# Reading a minibinder's interface with a VRR-NUC domain-containing protein

The starting design is an 80-residue helical minibinder that lays its first helix across a largely hydrophobic surface of a VRR-NUC domain-containing protein.

Target sequence: MIRQYLAVRGIESVHVPNGAVLAGDSKARGQQMNTLKGQGLKLGFPDLIAFAPKGQIGFIEVKSESGRVSDDQKACHEWLIVLGHKVSVCRSIEDVAETLEAWGWA

Starting design: SSLREQALLLMFVAILEAMFMIAREKGDVKAMRDAVDILRDELDDYEREHPGDEELVAEQRRMLERLERMLEEAEEEAAA

Here is the predicted structure of the unmutated complex.
Amino acid sequence: MIRQYLAVRGIESVHVPNGAVLAGDSKARGQQMNTLKGQGLKLGFPDLIAFAPKGQIGFIEVKSESGRVSDDQKACHEWLIVLGHKVSVCRSIEDVAETLEAWGWA
Amino acid sequence: SSLREQALLLMFVAILEAMFMIAREKGDVKAMRDAVDILRDELDDYEREHPGDEELVAEQRRMLERLERMLEEAEEEAAA
């Protein structure tokens, strides 16, 4: 649902677990991404990456309405934000729309 | 380079930055060094494969330089 909505808005997205498939342009990079995917799950890294023109990226943690953001996810999100990355938790299409507006991608 | 390839680089960099910062919180200097070494190697490979992406690479190298300074500080503290 959320990725389909992003696509309608002209925003390409990938799941971090699917990053190794996208890195299939290079076998070595794909193997590194599989290793980092496993480490990212341990770190609480966001699951979804959204792409906007001119190399802009944002990280989205997709949660169900009742889903909780774990302490590991919170810590990882905070570091990504300190590093200058865009990070948001989205539980609905409305959250995604608000996120895109806040990021200036709307 | 395609938008997808640029996005994969930026994702890879972001993962390594997070790993580095978490390692620093734990005082794990070896893990900090490993993250820097991996990131440096990937940027070298990406630059070689995508010579048209110089501005993107320069941005990531400036971030890498900040991590390298933090690593030097941690290495000095561990040696003291």
């Amino acid at each position: 649902m959320i990725r389909q909505y992003l696509a309608v808005r002209g925003i390409e997205s990938v799941h971090v677990p699917n990053g190794a498939v996208l890195a299939g342009d290079s076998k070595a990079r794909g193997q590194q991404m599989n290793t980092l995917k496993g480490q990212g799950l341990k770190l609480g890294f966001p699951d979804l990456i959204a792409f906007a023109p001119k190399g802009q990226i944002g990280f989205i943690e997709v949660k169900s309405e009742s889903g909780r953001v774990s302490d590991d996810q919170k810590a990882c999100h905070e570091w990504l934000i300190v590093l200058g990355h865009k990070v948001s938790v989205c539980r609905s299409i409305e959250d995604v729309a608000e996120t895109l507006e806040a990021w200036g991608w709307a | 380079s395609s938008l997808r390839e640029q996005a994969l680089l930026l994702m890879f960099v972001a993962i390594l930055e997070a790993m580095f910062m978490i390692a620093r919180e734990k005082g794990d200097v070896k893990a900090m060094r490993d993250a820097v070494d991996i990131l440096r190697d990937e940027l070298d490979d990406y630059e070689r494969e995508h010579p048209g992406d110089e501005e993107l690479v320069a941005e990531q190298r400036r971030m890498l330089e900040r991590l390298e300074r933090m690593l030097e500080e941690a290495e000095e503290e561990a040696a003291a």

The middle of helix 1 covers target F45, I49 and F59, and its far end reaches target W79 and L83. From helix 2, binder E42 and E49 form salt bridges with target R29.

All structures and binding outcomes here are computed, with no experiment behind them. Each mutant is built on and compared with the working design, the best so far. Residues belong to the binder unless marked as the target's.

## Along helix 1

What does A14->T do in the middle of helix 1?

Prediction: The modelled interaction is essentially unchanged, so alanine stays. Threonine keeps the contacts with target F45 and F59 and adds target H85. The pose shifts, gaining contacts elsewhere but losing the E49 salt bridge, changes that may offset each other.

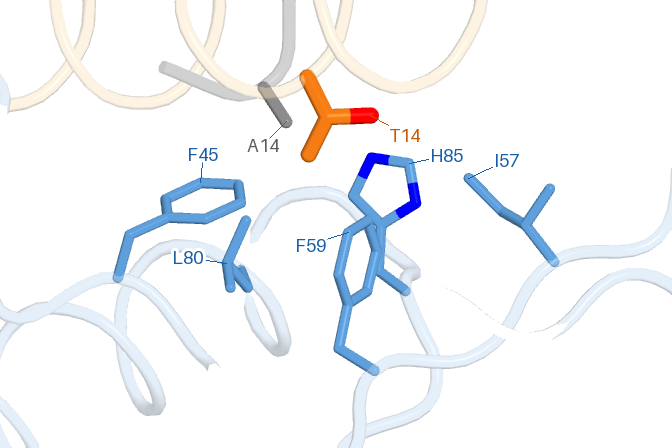
A14->T, with the old side chain gray, the new one orange, and target F45, I57, F59, L80 and H85 blue. In every panel, a dashed line is a polar contact in that particular model; the discussion ignores those that don't recur across predictions.

How does the charge reversal E25->R fare at the end of that helix?

Prediction: It is computed to be unfavorable. Glutamate lies against target W79 and hydrogen-bonds to it, whereas the mutant cannot be placed reliably. Arginine's side chain cannot accept a hydrogen bond from the indole NH, a plausible cause.

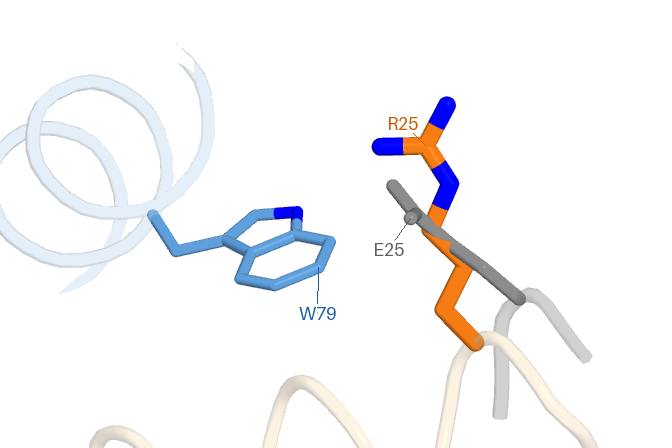
E25->R beside target W79.

What about an aromatic ring there, E25->W?

Prediction: This is also predicted to weaken binding, and E25 stays. No dependable pose emerges. Both replacements are larger than glutamate and lack its acceptor oxygens, suggesting that the hydrogen bond to target W79 matters.

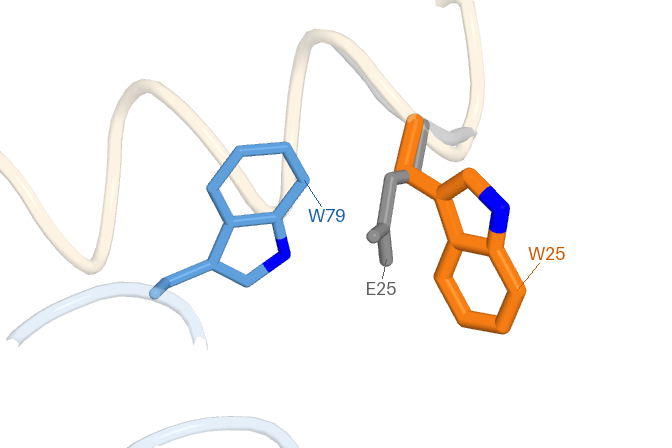
E25->W laid onto the earlier design's pose, with target W79.

What follows from L10->T/E42->R, in helices 1 and 2?

Prediction: The calculation disfavors the pair and leaves its placement uncertain. L10 rests on target I57, and E42 pairs with target R29. A smaller hydrophobic contact or repulsion between arginines could each be responsible.

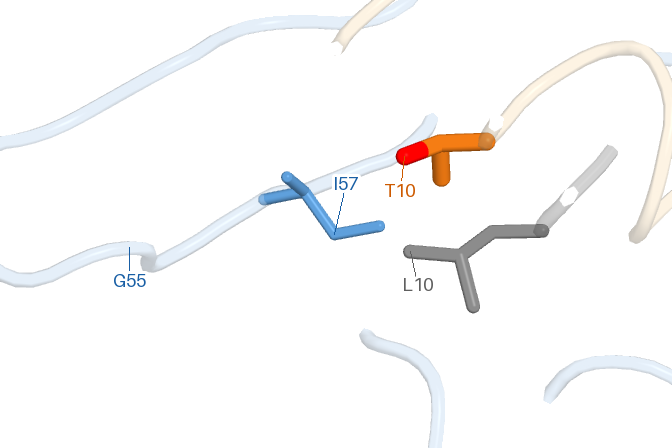
L10->T near target G55 and I57.

## Around target H85 and W79

Does M63->K, on helix 3, make a difference?

Prediction: It is predicted to strengthen binding and joins the working design. Methionine has no consistent target contact, and lysine only grazes target H85, so the contacts do not explain the gain.

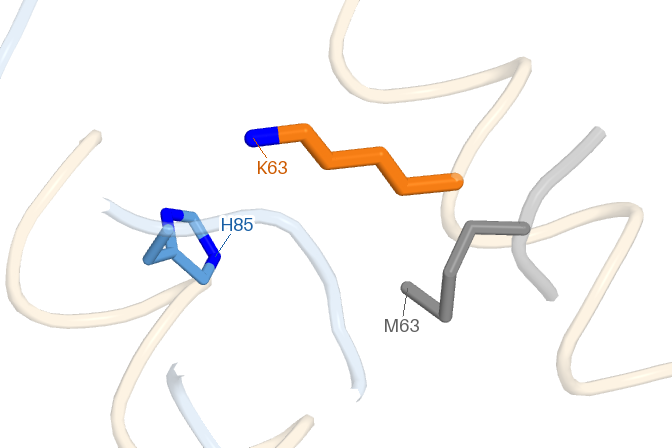
M63->K near target H85.

What happens with L3->V/M21->Y, toward opposite ends of helix 1?

Prediction: The modelled interaction gets weaker, and the pair is dropped. L3 touches target E12, while M21 lies against target W79 and L83. The mutant has no trustworthy pose, and neither mutation can be singled out.

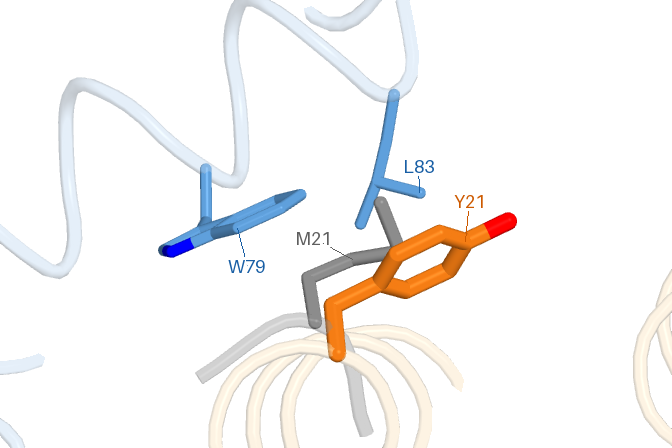
M21->Y beside target W79 and L83.

## The central patch and its borders

How does the polar mutation I15->Q fare in the middle of the interface?

Prediction: It is computed to be favorable and is carried forward. Glutamine keeps isoleucine's contacts with target L43 and F45 but leaves target M33. The binder shifts, bringing L3 onto target F51 and M11 onto target F45 and F59. The benefit may come from this reseating.

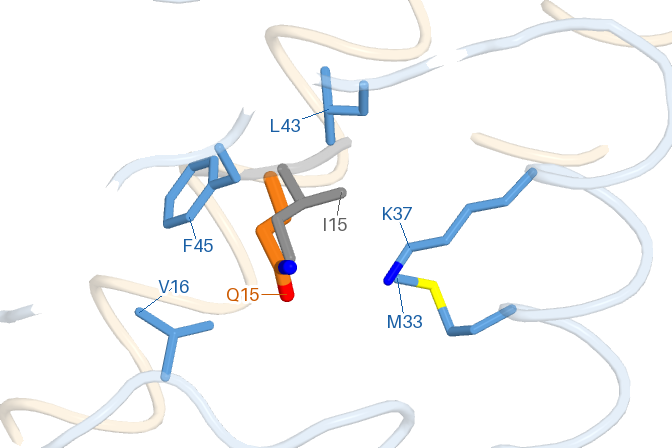
I15->Q among target V16, M33, K37, L43 and F45.

What is the effect of R4->L/M19->Q, both on helix 1?

Prediction: The pair is predicted to weaken binding and is set aside. Position 4 trades target V14 for target F51. M19 nestles among target M33, L36, K37, L41 and L43, of which glutamine retains only L43. Losing that mostly hydrophobic packing may outweigh the new contacts of F12 and Q15 with target L36, though neither mutation is tested alone.

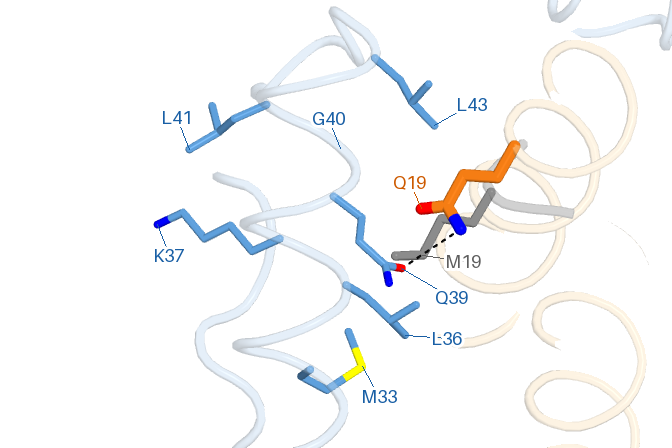
M19->Q with target M33, L36, K37, L41 and L43.

What does a positive charge, M21->R, do late in helix 1?

Prediction: The calculation strongly disfavors it. Methionine leans on target W79, while the arginine mutant finds no convincing pose. This hydrophobic spot probably compensates poorly for stripping water from a charged group.

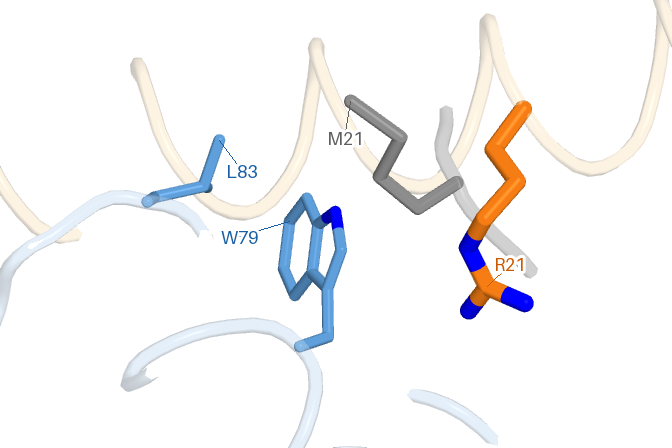
M21->R beside target W79 and L83.

M11->A/A31->I shrinks a side chain on helix 1 and enlarges one on helix 2. What results?

Prediction: The modelled interaction gets stronger, and both mutations enter the working design. A11 keeps target I49 and F59 while giving up target V16 and F45. I31 settles against target L36 and L41, which alanine hardly reaches, and A18 gains target L80. Less central crowding, fuller packing at the edge, or both could account for this.

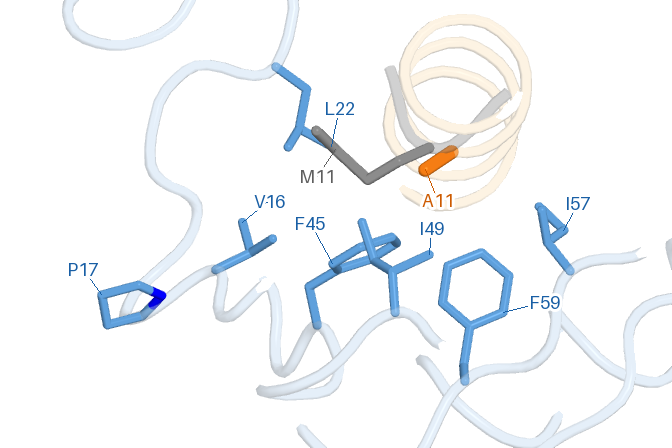
M11->A among target V16, F45, I49 and F59.

## Target R29, W79 and nearby loops

How does M21->I/D41->Y compare?

Prediction: It is computed to be highly unfavorable. Position 21 still touches target W79. On helix 2, position 41 exchanges a backbone hydrogen bond with target R29 for packing against it. Elsewhere, A18 loses target L80 and F12 gains target V21. These modest changes do not readily explain so large a drop.

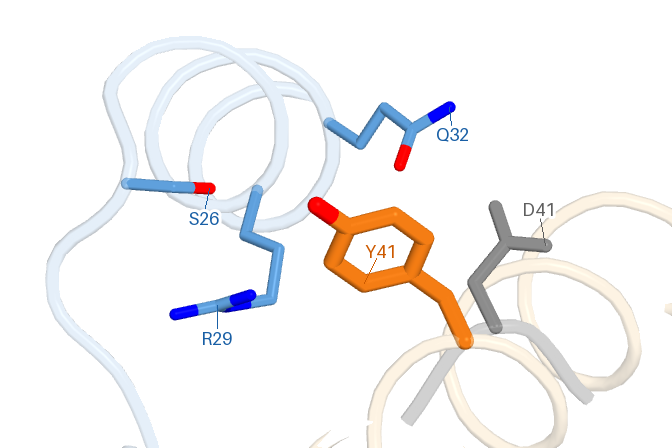
D41->Y near target S26, R29 and Q32.

What comes of F12->Y/D45->N, which adds a hydroxyl and removes a charge?

Prediction: Predicted binding stays about level, and the working design stands. Position 12 moves from target L22, A23 and M33 to target V21 and R29, and hydrogen-bonds to target Q32. Helix 2 loses both the D45 salt bridge and the D41 hydrogen bond to target R29, so gains and losses may cancel.

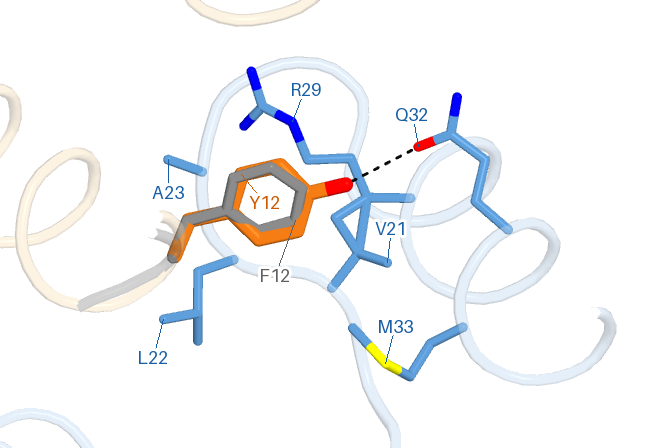
F12->Y with target V21, L22, A23, R29, Q32 and M33.

What do two hydrophobic swaps on helix 1, L16->M/M21->F, produce?

Prediction: They are predicted to strengthen binding greatly, and both are kept. Position 16 loses its contact with target M33. F21 spans target W79 and L83, where methionine reaches only the former. A11 and F12 now meet target V21, and Q15 hydrogen-bonds to its backbone, although F12 and A18 shed other contacts. A nonpolar ring plausibly suits target W79, but the credit belongs to the pair.

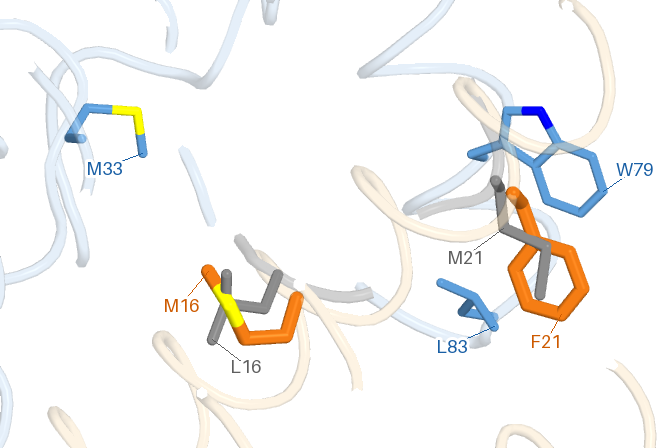
L16->M/M21->F with target M33, W79 and L83.

## The target F45 and F59 surface and its flanks

What if two acidic residues are replaced, as in E17->M/D34->Y?

Prediction: The modelled interaction gets much weaker, so neither is kept. E17 on helix 1 lies against target L83, and D34 on helix 2 against target L36. Although both partners are hydrophobic, the less polar mutant has no reliable pose, leaving the cause unresolved.

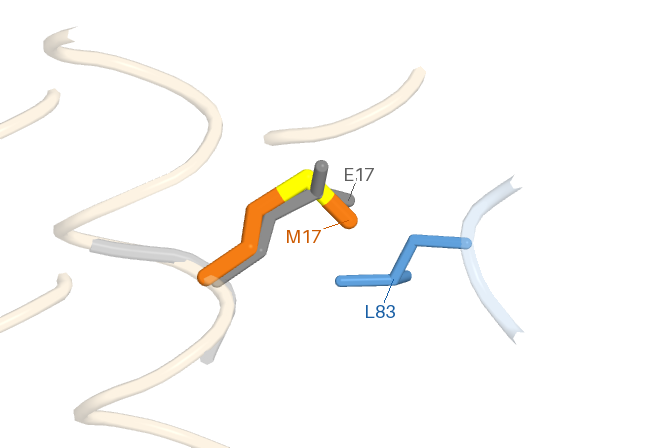
E17->M laid onto the earlier design's pose, with target L83.

How does Q15->I, restoring the starting residue, behave in this background?

Prediction: It is strongly disfavored by the calculation. Q15 now hydrogen-bonds to the backbone of target G19 and V21 and touches target V21, L43 and F45. Isoleucine retains only target F45. Its side chain cannot form those bonds, which likely loosens the hold on the target loop.

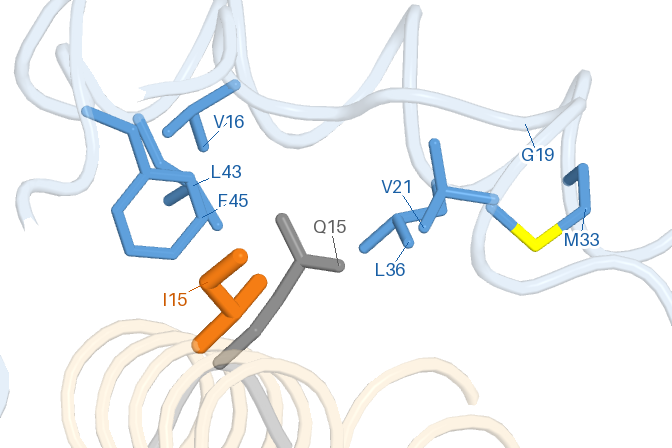
Q15->I with target G19, V21, L43 and F45.

What does A14->H do at the neighboring position?

Prediction: It is predicted to weaken binding sharply, and alanine stays. A14 sits against target F59 and H85, while the histidine mutant cannot be positioned with confidence. Since threonine is tolerated in the starting design, the site may accept a little extra bulk but not a ring.

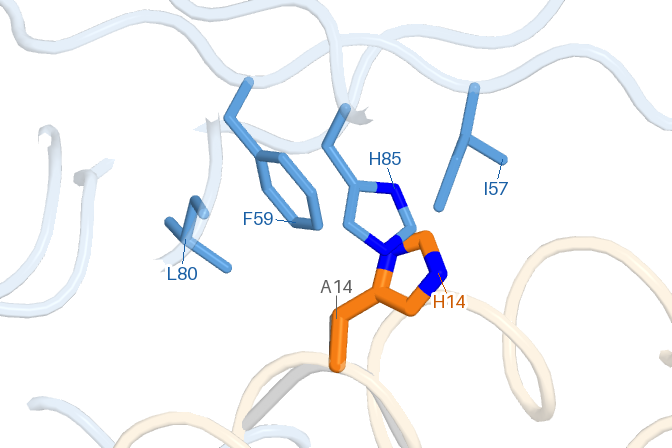
A14->H laid onto the earlier design's pose, with target I57, F59, L80 and H85.

## The whole interface

The best design of the series carries M11->A/I15->Q/L16->M/M21->F/A31->I/M63->K. Its interface is modelled with confidence, and its predicted binding is far stronger than the starting design's.

Final sequence: SSLREQALLLAFVAQMEAMFFIAREKGDVKIMRDAVDILRDELDDYEREHPGDEELVAEQRRKLERLERMLEEAEEEAAA

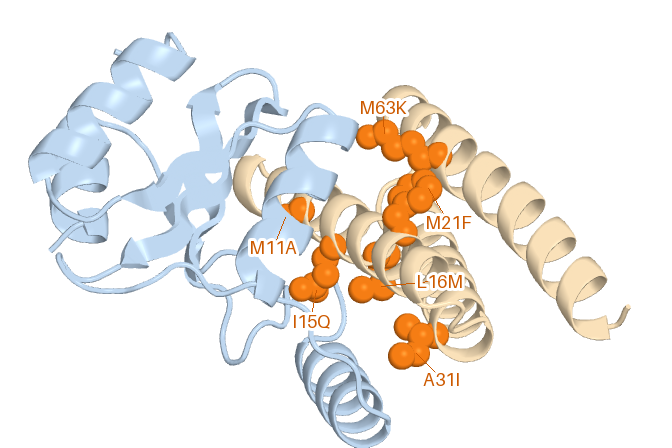
The final complex, with the target pale blue, the binder pale orange and side chains that differ from the start as orange spheres.

The predictions favor a first helix with small residues at 11 and 14, facing target F59, and glutamine at 15 to bond with the backbone of target G19 and V21. Target W79 appears best served by phenylalanine at 21 and a hydrogen-bonding glutamate at 25. Hydrophobic M19 and I31 cover the patch around target L41, while acidic E42 pairs with target R29. The preferences at 11, 19, 31 and 42, and for F21, rest on paired mutations and are less certain. K63 is favored without a clear structural reason.

The calculations argue against histidine at 14, isoleucine at 15, arginine at 21, and arginine or tryptophan at 25. They also caution against adding hydrophobic bulk merely because the neighboring target residue is hydrophobic.